The target is a virulence protein from Bacteroidales: MSRGIITISETDAVTMPTAPVWMMQFEIADLFGVFSCNVRKAIRAIYKNNELNEADTMRYIRQPDGISYDVYNLELVIAIAFRICSKESALFRRFIINEISTTKRETPVTLFVSCGRSNNRWYS

The starting binder is a nanobody, numbered sequentially along its chain: ELQLVESGGGLVQAGGSLTVSCAASGRTISTYYMAWSRQAPGKERELVAGISPRGHTRYADTVKGRFTISRDNAKNTLYLQMNSLKPEDTAMYYCAAEDDSARYDSDNIDYWGQGTQVTVSG

This is the structural model for those sequences.
């Protein structure tokens, strides 16, 4: 099954995939314009502080070529975005806020329940 | 077990170009996230450029457009082509590798070379 991968173009456009988001550590690093070690540090902090649960936000993938890796869902990617200081993380945070604010203005109950995007909510 | 040895550093005039190399042995680098870091005297080490196992590249803002990271898996060697060099680029340049399969909670999985000195005069 294809994994949803978020990208930001050279023209600063955020592209959300149609498949469910499941991104590897270095794919998240590519998204936010930082090095893999920055992403790993953020992931460790999020889980160590119990901000998110591994069972709900991470999966183990075995590839046909035998190389295995962890992938992280949209909720974890969003949490990382708020810990990283980069142009790309700021663009992504703004994009998410705009999507939520626009949807909330029209149908707040729909946003929380049924737009199929409840995975976009943040913990605070 | 993975060993990294940098070479190709030296003295170059501002505006000039230089290529530094990192020869790897003990394991192939094809599955590693490879990077160049640098450390100027009295400053902290900073990541300069990275290349993922799938070939995606990233650069620090201070070197974008001037530096190019690449690797040759057949030669098991990582390269950094540095163009339009500035005195600010003067630093010890280190090759680094991170095992791509490493879990987020792993410690001490980074491999580092001894460094090669790049000095930009002018």
């Amino acid at each position: 099954m294809s994994r949803g991968i978020i990208t930001i173009s050279e023209t600063d456009a955020v592209t959300m995939p149609t498949a469910p988001v499941w991104m590897m550590q270095f794919e998240i690093a590519d998204l936010f314009g930082v090095f893999s070690c920055n992403v790993r540090k953020a992931i460790r902090a999020i889980y160590k502080n119990n901000e998110l649960n591994e069972a709900d936000t991470m999966r183990y993938i075995r590839q046909p070529d035998g190389i295995s890796y962890d992938v992280y869902n949209l909720e974890l990617v969003i949490a990382i975005a708020f810990r990283i200081c980069s142009k790309e993380s700021a663009l992504f945070r703004r994009f998410i806020i705009n999507e939520i604010s626009t949807t909330k203005r029209e149908t707040p109950v729909t946003l929380f329940v049924s737009c199929g995007r409840s995975n976009n909510r943040w913990y605070s | 077990e993975l060993q990294l040895v940098e070479s190709g550093g030296g003295l170059v005039q501002a505006g000039g170009s230089l290529t530094v190399s990192c020869a790897a042995s003990g394991r192939t680098i094809s599955t590693y996230y490879m990077a160049w870091s640098r450390q100027a005297p009295g400053k902290e080490r900073e990541l300069v450029a990275g290349i993922s196992p799938r070939g995606h590249t990233r650069y620090a803002d201070t070197v974008k457009g001037r530096f190019t990271i690449s690797r040759d898996n057949a030669k098991n060697t990582l390269y950094l082509q540095m163009n339009s060099l500035k005195p600010e680029d003067t630093a010890m340049y280190y090759c680094a590798a991170e095992d791509d399969s490493a879990r987020y909670d792993s410690d001490n999985i980074d491999y580092w070379g001894q460094g090669t000195q790049v000095t930009v005069s002018g």

All structures and effects on binding here are computed from a model's assessment of the interface, and none is measured.

## Step 1: Across CDR2 and CDR3

R54V, E98F and A102R together bring a large predicted gain, and this variant becomes the template for further mutations. Binder E98 gives up a hydrogen bond to target Q25 and a salt bridge to target R40, which the new phenylalanine only grazes. R102 just reaches target S68 and D70, where alanine had no lasting contact, and V54 stays against target F26.

Nearby, binder D100 and S101 settle against target Q25 and Y69, while binder R103 loses its salt bridge to target D70. CDR3 may fit better overall, but no single mutation can take the credit.

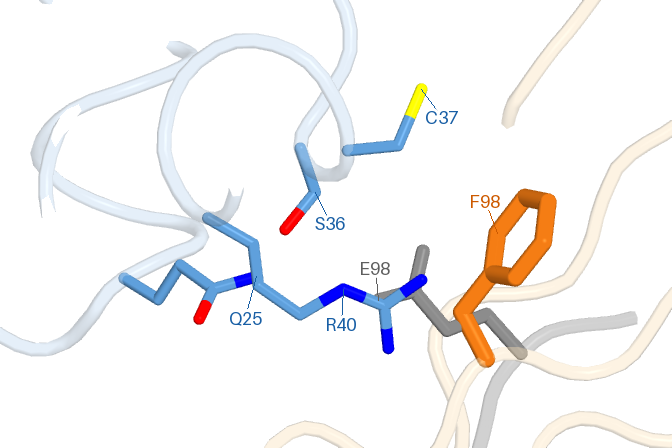
E98F beside target Q25, C37 and R40, with the old side chain gray, the new one orange and target residues blue. Only one of the repeated predictions is pictured each time, with dashes for its possible hydrogen bonds; the text goes by what most predictions agree on, which may be fewer bonds.

## Step 2: Lysine at 102

R102K in CDR3 is a predicted loss, so arginine stays. The contacts don't explain it: where arginine only brushes the target, lysine rests against target Y60, S68 and D70, with a backbone hydrogen bond to S68 and a salt bridge to D70.

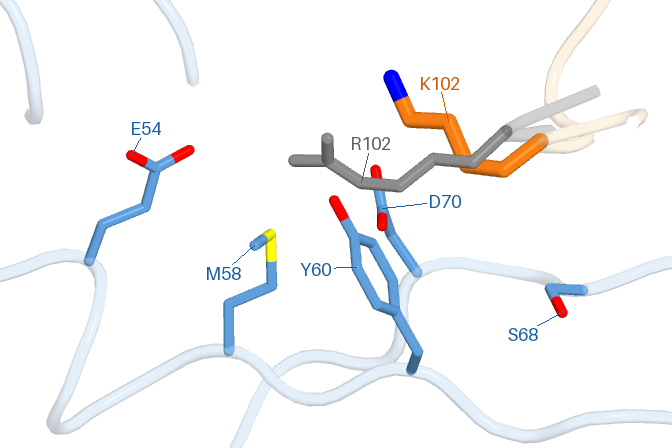
R102K with target Y60, S68 and D70.

## Step 3: Isoleucine, glycine and tyrosine

Combining Y33I in CDR1 with S101G and R102Y in CDR3 causes a large predicted loss. In the template, binder Y33 lies against target F26 and S36, and binder S101 against target Y69. The variant cannot be placed reliably, so its contacts are unknown. Losing the ring at 33 or loosening the loop with glycine could contribute.

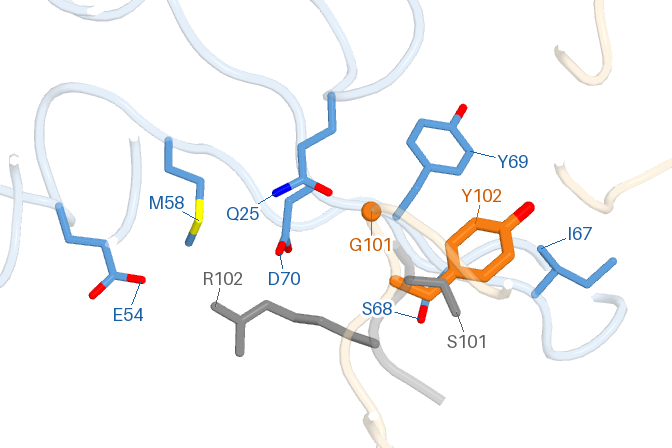
S101G and R102Y with target I67, S68, Y69 and D70.

## Step 4: An acid in CDR1

T31D gives a predicted loss and is set aside. The binder's threonine sits against target I67, whereas aspartate finds no stable partner. A charged carboxylate is probably a poorer neighbor for isoleucine than threonine's methyl group, and nearby target D65 may repel it.

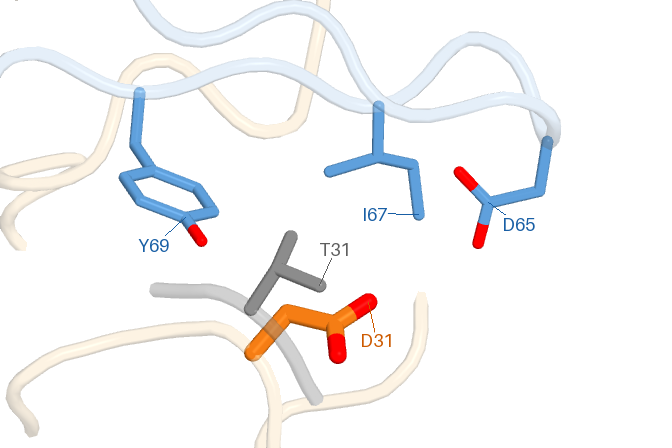
T31D with target D65, I67 and Y69.

## Step 5: Three larger side chains

Y33W, D100Y and D110E add up to a predicted loss, leaving the template unchanged. Binder W33 touches target F35 and S36, where tyrosine touched F26 and S36. Binder Y100 still meets target Q25 and S36, but trades aspartate's hydrogen bonds to them for one to the backbone of target C37.

At binder position 110, glutamate keeps the charge yet loses the salt bridge to target R40, suggesting that length matters. Any of the three mutations could be responsible.

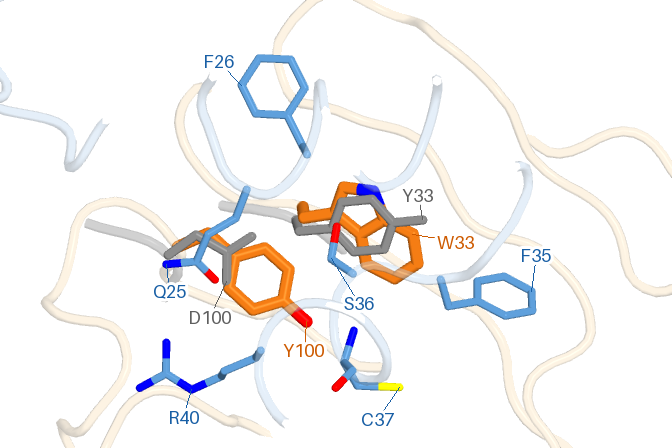
D100Y and Y33W with target Q25, F35, S36 and C37.

## Step 6: Two rings in CDR3

Pairing D100F with R102Y also produces a predicted loss. Phenylalanine cannot make the hydrogen bonds that binder D100 offers target Q25 and S36, and it leans on target F26 instead. Y102, like the arginine before it, makes only glancing contact. Binder P53 and S101 also come away from target F26 and Y69, so the cost may be spread over both loops.

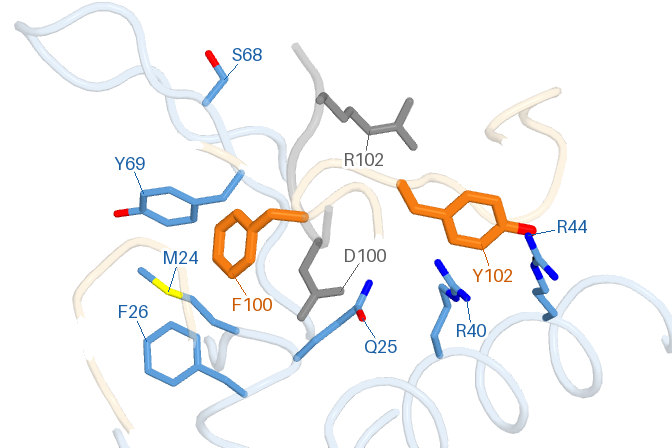
D100F and R102Y with target Q25, F26, R40 and Y69.

## Step 7: One arginine out, another in

R58I in CDR2 and Y104R in CDR3 yield a predicted gain, and both enter the template. Binder I58 covers target G33, V34 and F35 as arginine did, without the hydrogen bond to the G33 backbone. A hydrophobic side chain plausibly suits this nonpolar loop.

Neither residue at binder position 104 holds a contact, though binder R102 now reaches target Y60. That makes I58 the more obvious explanation, but an indirect effect of R104 remains possible.

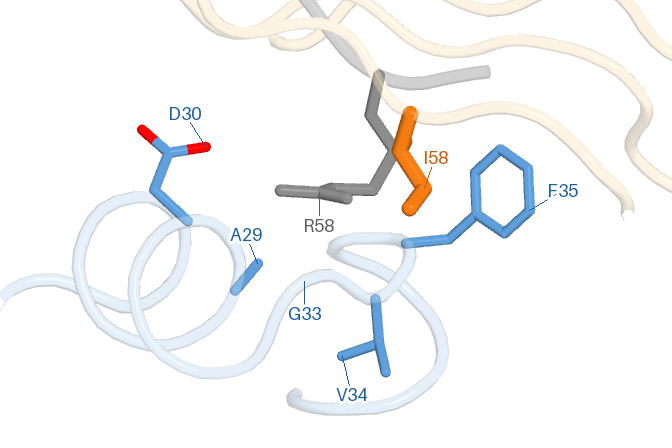
R58I with target G33, V34 and F35.

## Step 8: Hydrophobic residues at 31 and 100

Against the new template, T31F with D100M is a predicted loss. Binder F31 rests on target D65, where threonine lightly touched D65, I67 and Y69. M100 lies against target Q25 and F26, but gives up aspartate's hydrogen bonds to target Q25 and S36 and its salt bridge to target R40. Those polar contacts are a likely cost, though the pair doesn't isolate them.

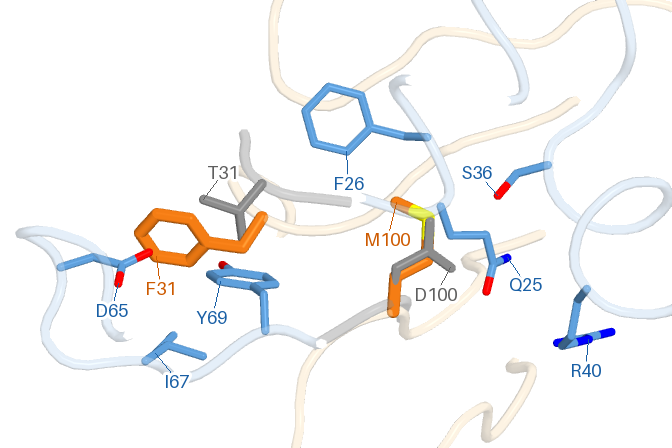
D100M and T31F with target Q25, F26, R40 and D65.

## Step 9: A pair in CDR1

T31N and Y33W lead to a predicted loss, and neither is kept. Binder N31 gains a hydrogen bond to target D65 and firmer contact with target I67, while W33 meets target F35 and S36 just as tyrosine does. Nothing in these contacts accounts for the result.

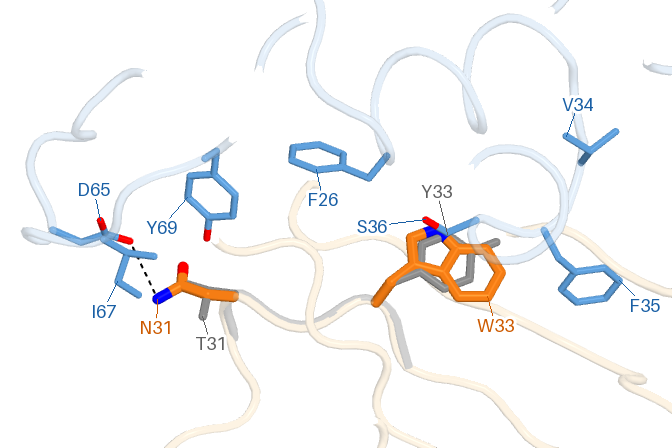
Y33W and T31N with target F35, S36, D65 and I67.

## Step 10: An extra methyl at 101

S101T leaves predicted binding about level, and the template keeps serine. Threonine preserves this CDR3 position's contact with target Y69 and adds target I67, but binder R103 loses its own contact with I67. The two effects may cancel.

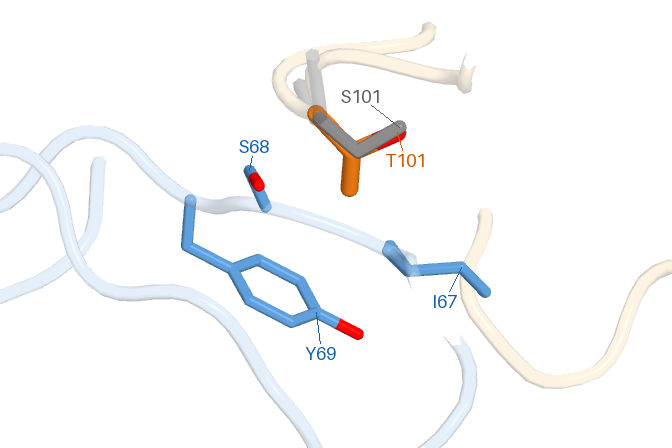
S101T with target I67, S68 and Y69.

## Step 11: Arginine at 54

V54R, which restores the starting residue in CDR2, earns a predicted gain and joins the template. Valine touches only target F26. Arginine keeps that contact and adds a salt bridge to target E27, although it sits near the positive charge of target R3, and binder H56 loses a hydrogen bond to target D30. Either the charge pair or simply a more polar side chain could be helping.

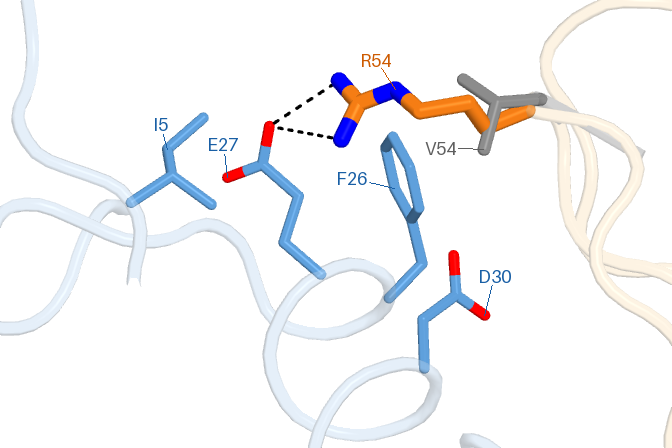
V54R with target F26, E27 and D30.

## Step 12: Alanine at 50

With G50A in CDR2 comes a predicted loss, so glycine remains. Alanine presses against target F35, which glycine only skims. Binder Y33 then shifts from target F35 to F26, and binder F98 loses target C37. Although binder Y33 and H56 gain hydrogen bonds, even one methyl group seems enough to disturb the neighboring packing.

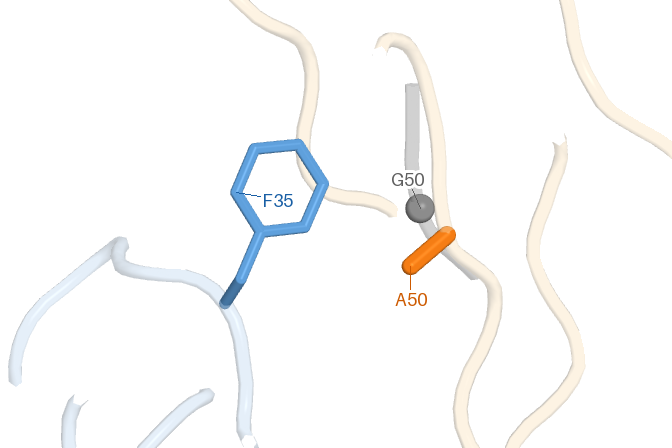
G50A with target F35.

## Step 13: Proline, histidine and glutamine

G50P, I58H and R103Q result in a large predicted loss, with no trustworthy model of the complex. In the template, binder G50 and I58 both face target F35, while binder R103 barely reaches target I67. Proline may distort the backbone where even alanine is disfavored, and histidine may be too polar for the target loop, but both ideas are inferences.

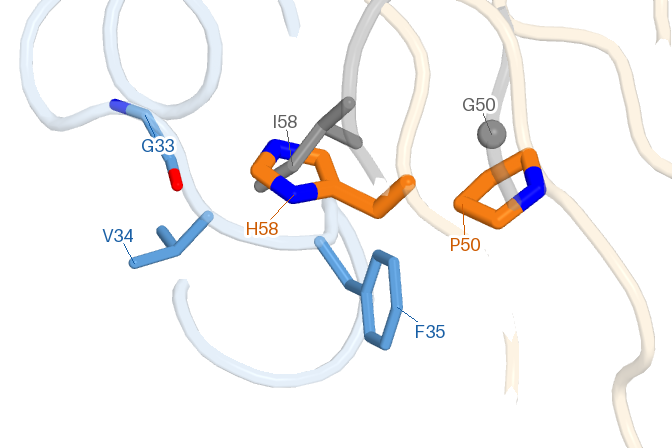
I58H and G50P with target G33, V34 and F35.

## Step 14: Longer side chains at 52 and 99

A large predicted loss follows from S52K in CDR2 and D99E in CDR3. The template's S52 hydrogen-bonds to target D30, and its D99 sits at the edge of target R40. The variant's placement is too uncertain to read contacts from. Lysine complements aspartate in charge, but it may be too long for a space that serine fits.

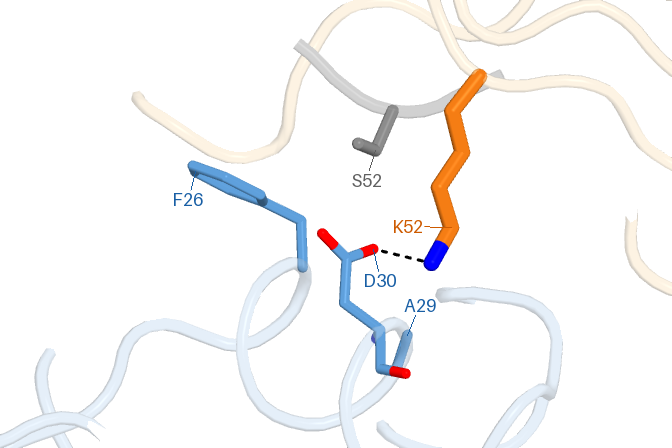
S52K with target F26, A29 and D30.

## Step 15: Asparagine at 54

R54N makes essentially no predicted difference, and arginine is retained. Binder N54 keeps the contact with target F26, while losing both the salt bridge to target E27 and the closeness to target R3. Since a neutral amide does about as well, arginine's advantage over valine probably doesn't rest on the salt bridge alone.

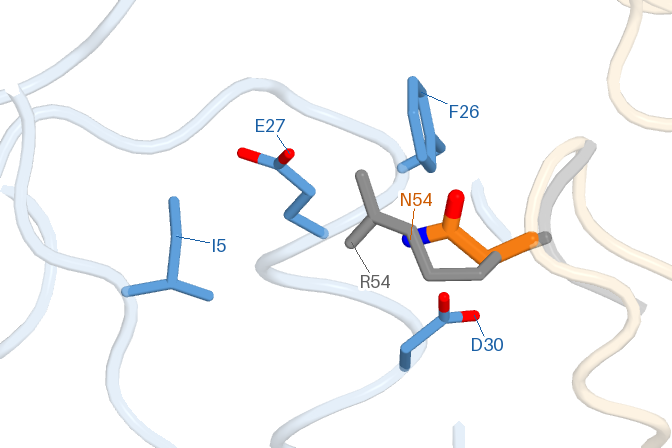
R54N with target F26, E27 and D30.

## What this target wants

The best design in the series is the template from step 11, a large predicted gain over the start. It carries R58I, E98F, A102R and Y104R.

Its sequence is: ELQLVESGGGLVQAGGSLTVSCAASGRTISTYYMAWSRQAPGKERELVAGISPRGHTIYADTVKGRFTISRDNAKNTLYLQMNSLKPEDTAMYYCAAFDDSRRRDSDNIDYWGQGTQVTVSG

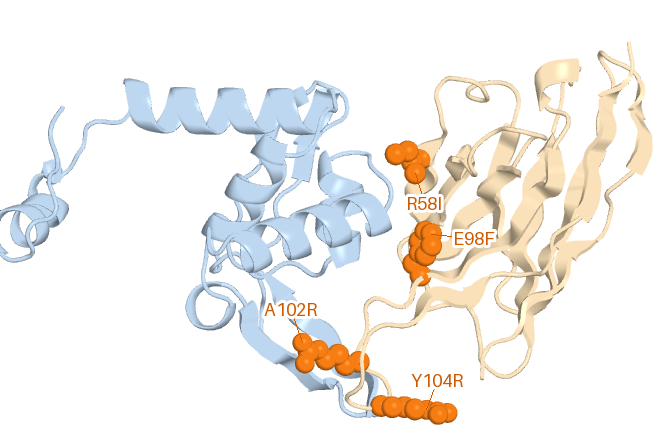
The final complex, with the target pale blue, the binder pale orange and side chains that differ from the start as orange spheres.

Around the target's G33, V34 and F35 loop, the predictions favor nonpolar packing. Binder I58 covers the loop, Y33 and framework L47 meet target F35, and glycine is preferred to alanine at binder position 50. On the neighboring target helix, binder P53 and R54 lie against F26, while binder H56 and the small, hydrogen-bonding S52 meet D30. Position 54 appears to prefer polar arginine or asparagine to valine.

In CDR3, the favored design uses short acids. D100 and D110 pair with target R40, and D100 also hydrogen-bonds to target Q25 and S36. Binder F98 rests on target C37, and either serine or threonine at 101 suits target Y69. Binder R102, preferred to lysine, now lies along target Y60, S68 and D70, with a backbone hydrogen bond to S68 and a salt bridge to D70.

The predictions argue against aspartate at binder position 31 and added bulk at 50. They also discourage replacing Y33, putting lysine at 52 or placing large hydrophobic residues at 100, though that evidence comes only from combined mutations. Extra contacts alone are a poor guide, since several variants add them and still show a predicted loss.